Reading a nanobody interface on a DUF4258 domain, one replacement at a time

The target is a DUF4258 domain-containing protein from Bacteria, and the binder is a nanobody of 118 residues. Both are numbered sequentially along the chains shown.

Target sequence: MKPTVDGERIRAAVRQGRLQWHQHALERCLERGISREEIVDVLVKGEIIEVYGQDKPYPSCLMLYVAREVLHVIAALDDDAGICHVITAYRPDLEHFEPGFRKRRK
Starting binder sequence: QVQLVQSGGGLVQAGGSLRLSCAASVRINDNYELGWYRQAPGKQRELVADIIIHGITLYADSGKGRFTISRDNAKNTVYLQMNRLKPEDTAVYYCHAAHTFSYGSGAWGQGTQVTVSS

Modelled complex:
Amino acid sequence: MKPTVDGERIRAAVRQGRLQWHQHALERCLERGISREEIVDVLVKGEIIEVYGQDKPYPSCLMLYVAREVLHVIAALDDDAGICHVITAYRPDLEHFEPGFRKRRK
Amino acid sequence: QVQLVQSGGGLVQAGGSLRLSCAASVRINDNYELGWYRQAPGKQRELVADIIIHGITLYADSGKGRFTISRDNAKNTVYLQMNRLKPEDTAVYYCHAAHTFSYGSGAWGQGTQVTVSS
Repeated sequence: MKPTVDGERIRAAVRQGRLQWHQHALERCLERGISREEIVDVLVKGEIIEVYGQDKPYPSCLMLYVAREVLHVIAALDDDAGICHVITAYRPDLEHFEPGFRKRRK
Repeated sequence: QVQLVQSGGGLVQAGGSLRLSCAASVRINDNYELGWYRQAPGKQRELVADIIIHGITLYADSGKGRFTISRDNAKNTVYLQMNRLKPEDTAVYYCHAAHTFSYGSGAWGQGTQVTVSS
């Protein structure tokens, strides 16, 4: 398999319990009122709306899911280890995104 | 390892503006989350503004619309522009930098006092 970031690889990592939480990311999500359960829902049920193939040390993506509210999650994939890293999660706003929150404003 | 040196605080009248600066000892690239926090006496330190990867900035409600976080990678510096300051903005302000894949809590600046008089 080529190293890529796609939804099935992210879901596979989650199913295998290979989801890495970073203390800094957890602290920010707590401050923003976003639970681990909500983040997992984005990773499992969400869609990738941007891919950052040049991110280091691992390529990453921006995922979107609409539940009670719209959430964005940035996740990185260590494809060699099959580990999904949660980088951050936030509620998008219309300052940075068009309505629907899938496309950035210019 | 990362050292953050702050400047730009002080005493200002309500309605005034200040720009806080935070210079890093190592090159801050796009894999760093950069933020400004504040702590008023007897209160917990709270997030004010945050730069996350890929051009997203987030603001606490208390400063939204009045505060702007920015970075200058050539100067290895992060800024907080504070406009229309209120007495309730009086606090010690801290900058913070953490690498997105670090397992630690990151590095803190030394703090700078901002005092807003009525």

The site combines three surfaces. A target helix offers His24, Glu27, Arg28, Glu31 and Arg32, so it is rich in charge. Neighbouring strands offer the greasy side chains Ile74, Ala76 and Ile87, along with Tyr52, His85, Thr88 and Tyr90. Loops add Asp55, Pro57, Tyr58, His96 and Arg104. In the starting binder, Glu33 (CDR1) and Asp50 (CDR2) form salt bridges with the target's Arg32, Ile53 and Ile56 (CDR2) cover strand residues, and Phe101 (CDR3) fills the area around Pro57, Tyr58 and Ile87.

Every structure and outcome here is a computer model's opinion of the interface, not a laboratory measurement. Each step modifies the current lead, which at first is the starting binder.

Step 1. T57L seems to leave predicted affinity about intact, so the current lead stays. In CDR2, the binder's Thr57 hydrogen-bonds to the target's His96; Leu57 gives up that bond and rests against the same histidine. Plausibly, greasy contact offsets the lost polar one at this spot.

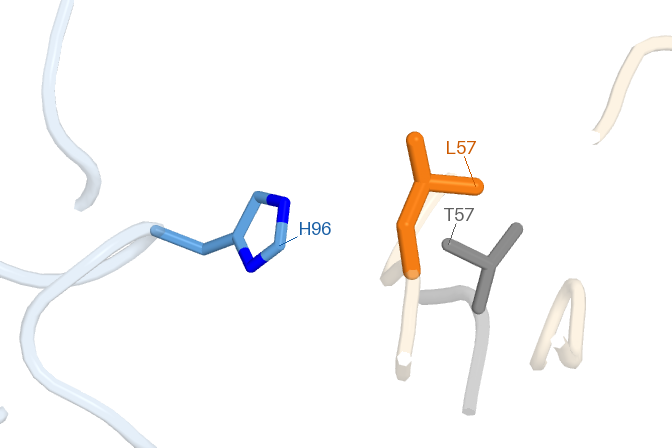
Close-up of T57L, with the old side chain in gray, the new one in orange and the target's His96 in blue. Each close-up shows one of several predicted models, with close polar atoms joined by dashes; the text goes by what most predictions agree on, which may be fewer bonds.

Step 2. E33R may render the binder less potent at binding the target than the current lead, by the model's estimate, and is not kept. Glu33 in CDR1 lies against the target's Arg28 and pairs with Arg32. Arg33 instead sits near Arg32 with the same charge, though it contacts His24 and hydrogen-bonds to the backbone of Ile87. The likely reason is charge: a positive patch suits an acid better than a base.

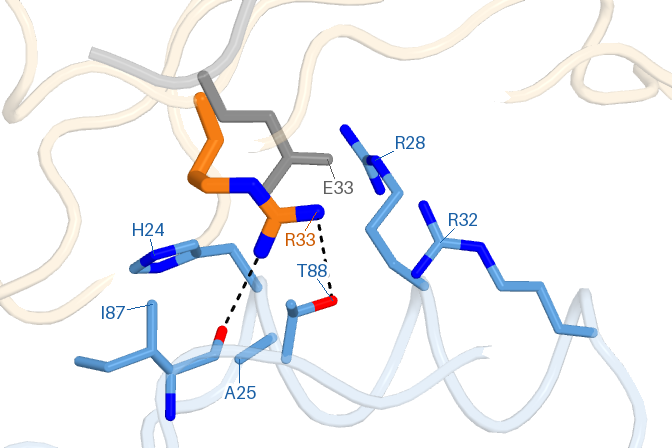
Close-up of E33R beside the target's His24, Arg28, Arg32 and Ile87.

Step 3. Assuming the binder acquires I56S, the complex with the target is predicted to be less stable, and the lead is unchanged. Ile56 in CDR2 covers the target's Tyr90. Ser56 makes only glancing contact with Tyr90, His96, Phe97 and Arg104. Serine is smaller and more polar, so it probably leaves the tyrosine's surface poorly covered.

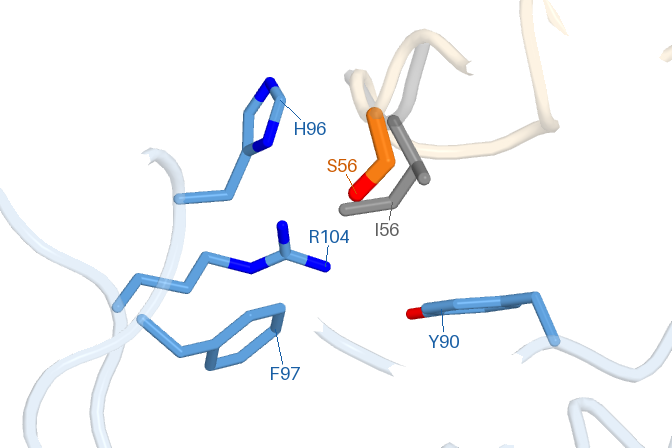
Close-up of I56S near the target's Tyr90, His96, Phe97 and Arg104.

Step 4. It is I56Y with Y103T that is being evaluated, and the resulting binder is predicted to be a far looser binder of the target than the current lead, which stays. Ile56 covers the target's Tyr90, while Tyr103 in CDR3 lies against His22. The model reaches no trustworthy placement for the pair of replacements, so new contacts cannot be read and the blame cannot be divided. Tyrosine's extra bulk at 56 is one possible cause.

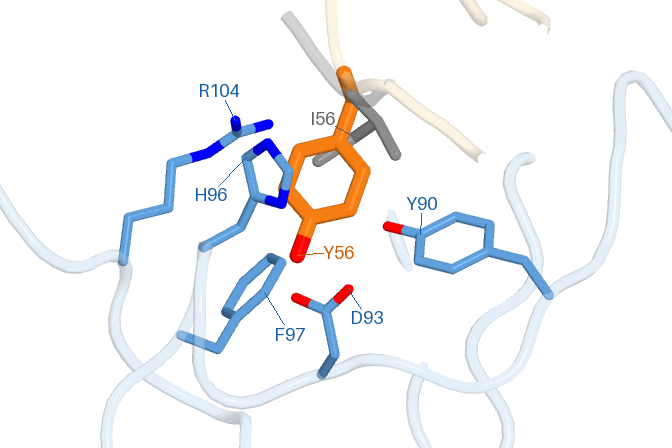
Close-up of I56Y laid onto the earlier design's pose, near the target's Tyr90, Asp93, His96, Phe97 and Arg104.

Step 5. Basically, I53K pushes predicted binding upward, and the result becomes the current lead. Ile53 in CDR2 covers the target's Ile74 and Ile87. Lys53 trades that greasy contact for a salt bridge with the target's Asp55, and the binder's Tyr37 also comes to rest on Glu31. Opposite charges probably explain much of the gain: lysine answers an acid that isoleucine cannot.

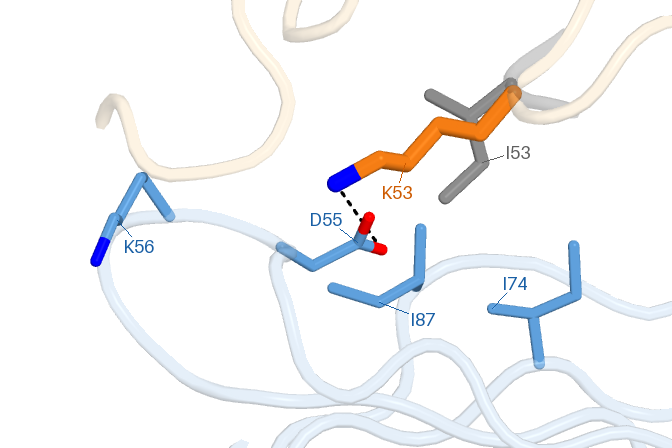
Close-up of I53K with the target's Asp55, Lys56, Ile74 and Ile87.

Step 6. I52T, H54M, L58I and T100N together seem to diminish predicted affinity strongly, and none is kept. Ile52, His54 and Leu58 are in CDR2, Thr100 in CDR3. Thr52 loses the cover Ile52 gave the target's Tyr90. Met54 touches Ile74 and Arg104 but loses His54's hydrogen bond to Asp55. Ile58 keeps Leu58's contacts with Arg32 and Tyr90, and Asn100 keeps Ile87 but not His24. The lost greasy and polar contacts may both matter; the group does not separate them.

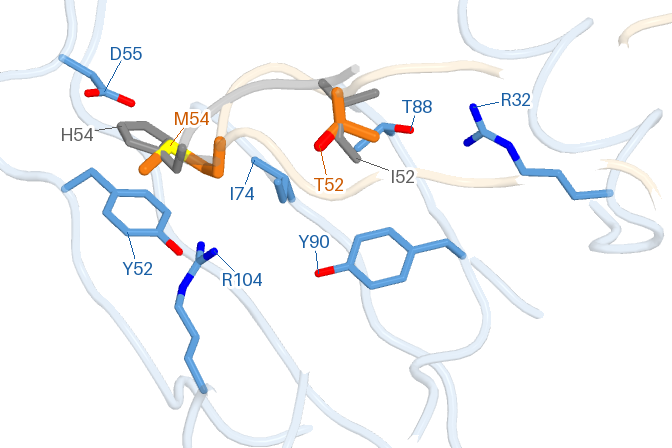
Close-up of H54M and I52T around the target's Arg32, Tyr52, Asp55, Ile74, Thr88, Tyr90 and Arg104.

Step 7. H54L with G104R may render the binder far less potent at binding the target than the current lead, on the model's reckoning, so the lead stands. Leu54 still rests on the target's Tyr52 and keeps its backbone hydrogen bond to Arg104, but loses His54's hydrogen bond to Asp55. In CDR3, Arg104 of the binder makes only a faint contact with Gln23, much as Gly104 did. Leucine's inability to hydrogen-bond through its side chain is a likely contributor, though the arginine may share the blame.

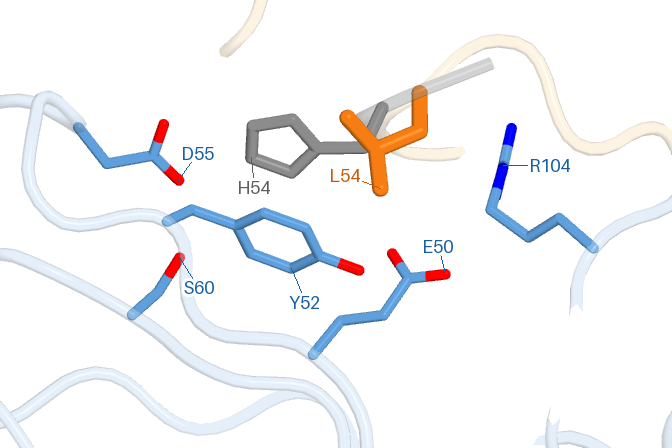
Close-up of H54L near the target's Glu50, Tyr52, Asp55, Ser60 and Arg104.

Step 8. Assuming the binder acquires D50N, I56D, L58F and F101W, the complex with the target is predicted to be far less stable, and the lead is unchanged. Asp50 pairs with the target's Arg32, Ile56 and Leu58 cover Tyr90, and Phe101 fills the CDR3 contact around Pro57, Tyr58, Ala76, His85 and Ile87. The model cannot place the replacements with confidence. Asn50 lacks the charge for a salt bridge and Asp56 puts charge in a greasy spot, so either could hurt.

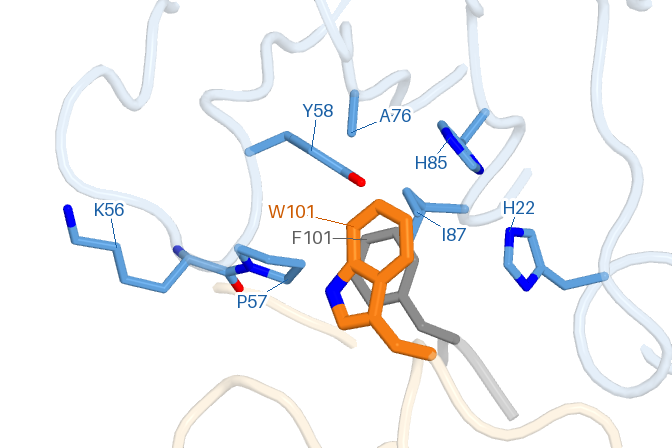
Close-up of F101W with the target's His22, Pro57, Tyr58, Ala76, His85 and Ile87.

Step 9. It is N31G, I52T, Y103L and G104N that are being evaluated, and the resulting binder is predicted to be a looser binder of the target than the current lead, which stays. Asn31 in CDR1 hydrogen-bonds to the backbone of the target's Lys56, and Ile52 covers Tyr90. Tyr103 and Gly104 in CDR3 only graze the helix. All four new residues lack steady contact with the target. New salt bridges from Glu33 and Asp50 to Arg28 evidently do not compensate. Glycine has no side chain to replace asparagine's bond, a probable part of the loss.

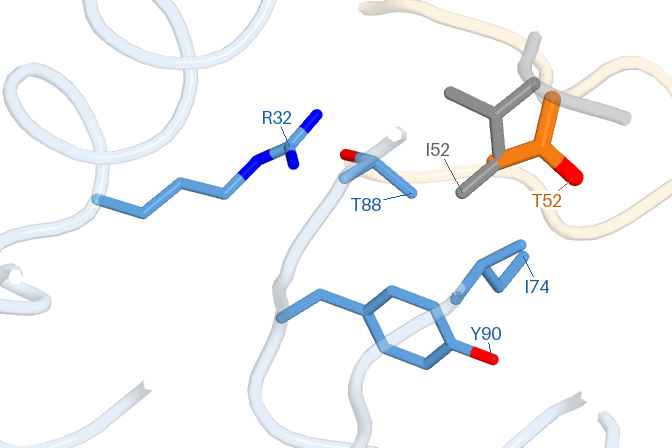
Close-up of I52T with the target's Arg32, Ile74, Thr88 and Tyr90.

Step 10. Basically, I56K, T100D, F101N and S102R together push predicted binding sharply downward, and the lead stays. Before the change, Ile56 covers the target's Tyr90, Thr100 touches His24 and Ile87, Phe101 fills its broad contact, and Ser102 only brushes His22. No reliable placement emerges afterwards. A fair inference is that three charged side chains and a small polar one suit these largely greasy contacts poorly, but no single replacement can be singled out.

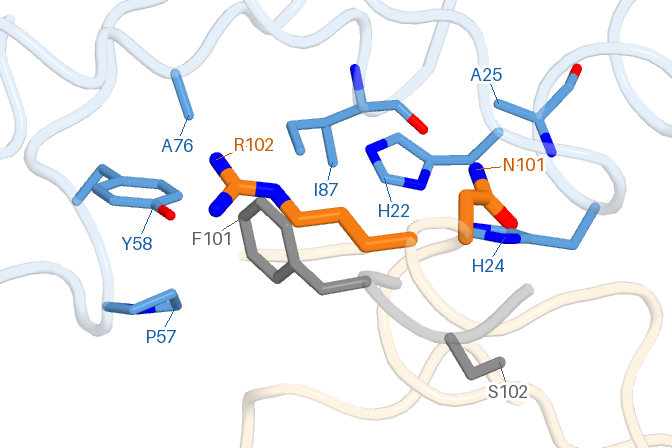
Close-up of F101N and S102R laid onto the earlier design's pose, near the target's His22, His24, Pro57, Tyr58, Ala76 and Ile87.

Step 11. L58H with S105M seems to diminish predicted affinity, and the lead is unchanged. His58 keeps Leu58's contacts with the target's Arg32 and Tyr90 and adds a hydrogen bond to Arg32. Met105 in CDR3 reaches Glu27 as well as Gln23. Yet Tyr37 loses its contacts with Glu31, and Ile52 moves from Tyr90 to Thr88. Those losses may outweigh the local gains, but the contacts do not settle it.

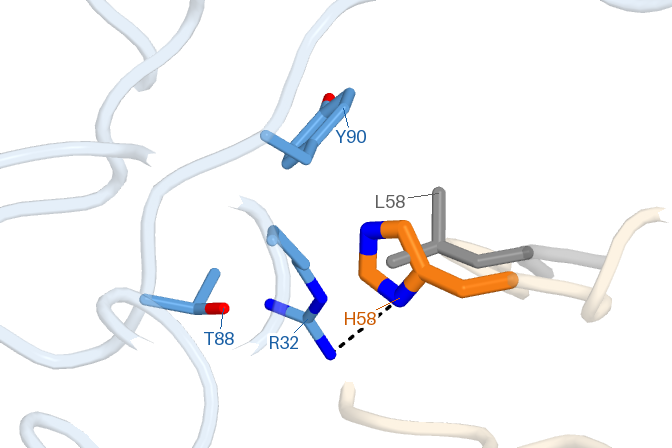
Close-up of L58H with the target's Arg32, Thr88 and Tyr90.

Step 12. D30N may render the binder about equally potent at binding the target, by prediction, relative to the current lead, so nothing is carried forward. Asp30 in CDR1 has no steady contact with the target, and neither does Asn30. That absence probably explains the flat result.

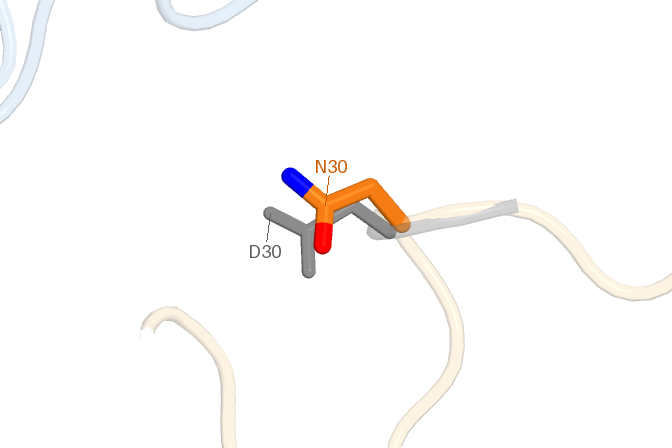
Close-up of D30N, with no target residue close enough to be drawn.

Step 13. Assuming the binder acquires K53N, L58Y, A98D and S102L, the complex with the target is predicted to be far less stable, and the lead stands. Asn53 barely reaches the target's Asp55, where Lys53 had a salt bridge. Tyr58 holds Arg32 but drops Tyr90, Asp98 still touches His24, and Leu102 has no steady contact. Glu33 also exchanges its salt bridge with Arg32 for one with Arg28. Losing lysine's charge is a likely factor among several.

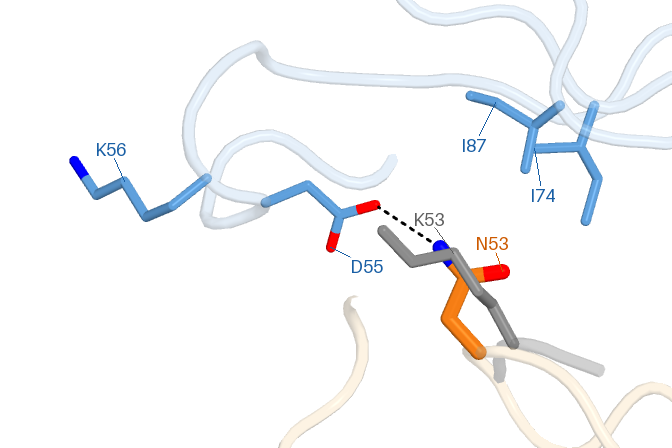
Close-up of K53N with the target's Asp55, Lys56, Ile74 and Ile87.

Step 14. It is I52L with G55D that is being evaluated, and the resulting binder is predicted to be a tighter binder of the target than the current lead, whose place it takes. Leu52 covers the target's Tyr90 just as Ile52 did. The binder's new Asp55, in CDR2, comes only loosely near His96 and Arg104. Nearby, Lys53 now also touches Ile74, and Ile56 reaches Arg104. An acid near Arg104 may help through charge, but the pair is not separated.

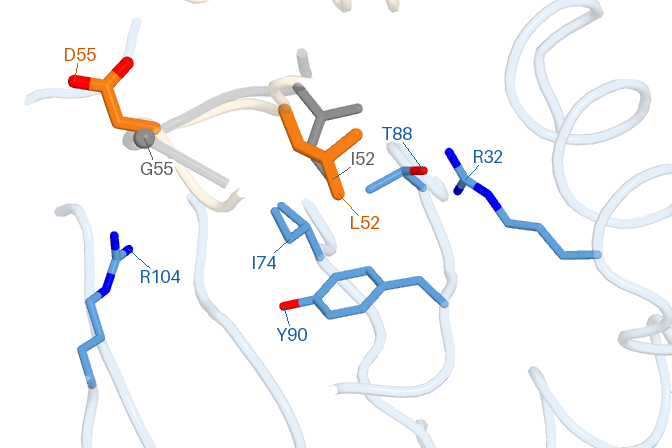
Close-up of I52L and G55D with the target's Arg32, Ile74, Thr88, Tyr90 and Arg104.

Step 15. Basically, D30N, T100S, F101Y and G106E together push predicted binding upward, and all four join the current lead. In this lead, Asp30 sits near the target's Asp55 with like charge; Asn30 hydrogen-bonds to it instead. Ser100 keeps Thr100's contact with Ile87. Tyr101 retains Phe101's contacts and adds His22 and Ala76, while Glu106 in CDR3 pairs with Arg28 despite lying near Glu27. Relief of the charge clash at 30 is one plausible reason, though credit belongs to the group.

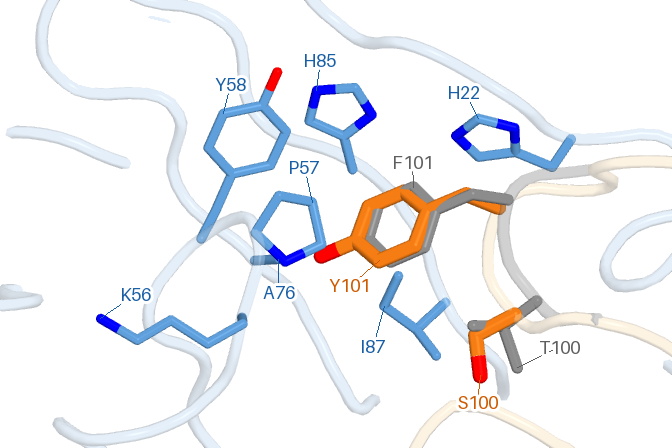
Close-up of F101Y and T100S with the target's His22, Pro57, Tyr58, Ala76, His85 and Ile87.

Step 16. I56S, now tried on the new lead, seems to diminish predicted affinity strongly, and Ile56 stays. Ser56 hydrogen-bonds to the target's Tyr90 and Arg104 and still touches Tyr90. Elsewhere, His54 loses its backbone bond to Arg104. Probably the polar bonds do not repay the greasy surface that isoleucine supplied.

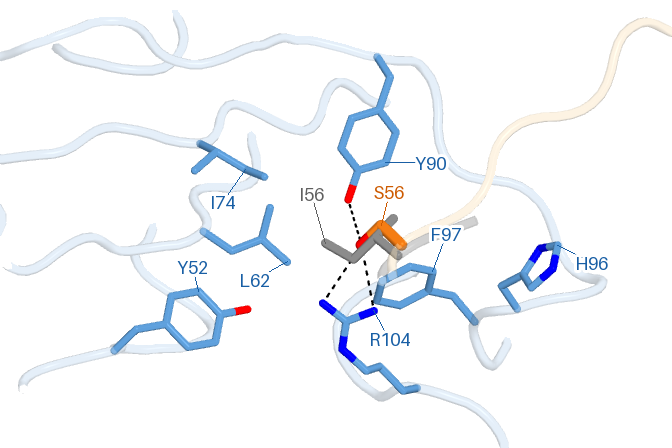
Close-up of I56S with the target's Tyr52, Tyr90, His96, Phe97 and Arg104.

Step 17. K53E with I56E may render the binder far less potent at binding the target than the current lead, in the model's view, so the lead stays. Lys53 pairs with the target's Asp55 and touches Ile74 and Ile87; Ile56 covers Tyr90 and Arg104. The model gives no dependable placement for the two glutamates. An acid at 53 would face another acid, which probably hurts, but the effect of 56 is not separated.

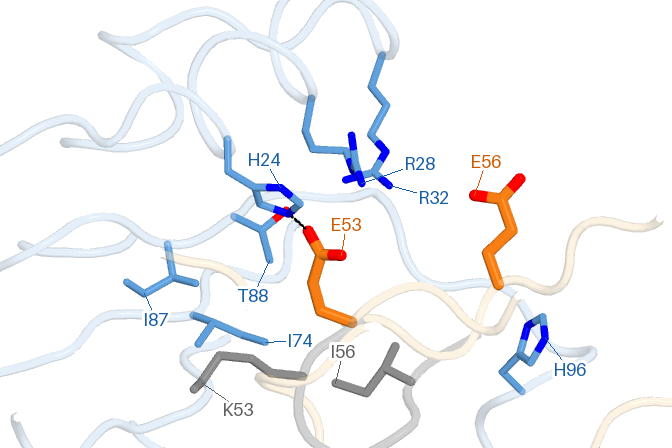
Close-up of K53E and I56E with the target's Arg28, Arg32, Ile74, Ile87, Thr88 and His96.

Step 18. Assuming the binder acquires N30R, L58P, A98L and S102L, the complex with the target is predicted to be far less stable, and the lead is kept. Arg30 only grazes the target's Asp55, losing Asn30's hydrogen bond. Pro58 still covers Tyr90, and Leu98 adds Ala25 to His24. Leu102 loses Ser102's hydrogen bonds to the backbone of Gln23 and His24, which a greasy side chain cannot make. Glu33 also loses its salt bridge with Arg32. Several losses coincide, so none can be ranked.

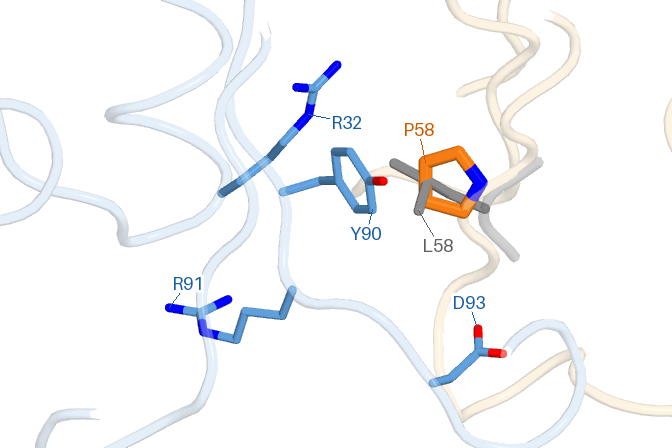
Close-up of L58P with the target's Arg32, Tyr90, Arg91 and Asp93.

The best design overall is the one from step 15, predicted to bind far better than the starting binder. It carries D30N, I52L, I53K, G55D, T100S, F101Y and G106E.

Final binder sequence: QVQLVQSGGGLVQAGGSLRLSCAASVRINNNYELGWYRQAPGKQRELVADILKHDITLYADSGKGRFTISRDNAKNTVYLQMNRLKPEDTAVYYCHAAHSYSYGSEAWGQGTQVTVSS

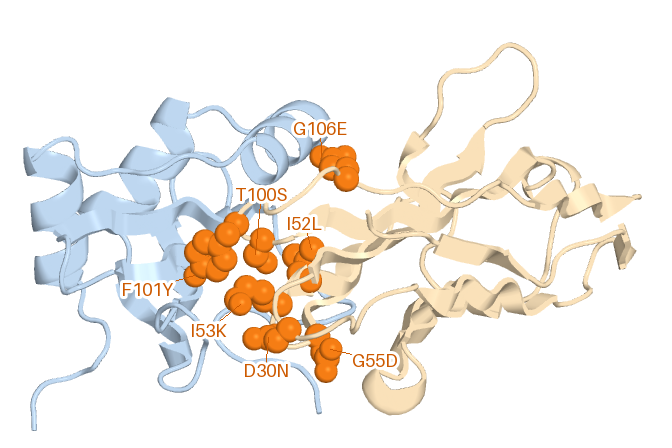
The whole final complex, with the target in pale blue, the binder in pale orange and the side chains that differ from the start as orange spheres.

What does this target want from a binder? The predictions favor matching each surface in kind. Against the target's Arg28 and Arg32, keep acids: Glu33 is supported by a replacement tested alone, while Asp50 and Glu106 rest on contacts and grouped trials. Against the target's Asp55, Lys53 is favored over isoleucine; asparagine and glutamate there appear only in losing groups. Asn30 becomes useful once it reaches that same acid, and His54 is best kept for its bond there.

Over Tyr90, position 56 wants isoleucine. Serine loses twice on its own, and tyrosine and charged residues fall in losing groups. Leucine is the safer choice at 58, where every alternative arrives in a losing combination, and a greasy residue suits 52 better than threonine appears to. In CDR3, position 101 favors a broad aromatic: tyrosine joins a winning group, although tryptophan sits in a losing one, so aromaticity alone is no guarantee. Small Ser102 is worth keeping for its bonds to the helix backbone. Position 57 is more forgiving, accepting threonine or leucine.

Avoid placing a base by the arginines, an acid by Asp55, or a small polar residue over Tyr90. Treat lessons from grouped replacements as leads for single tests, because whether any of these designs truly binds remains unknown.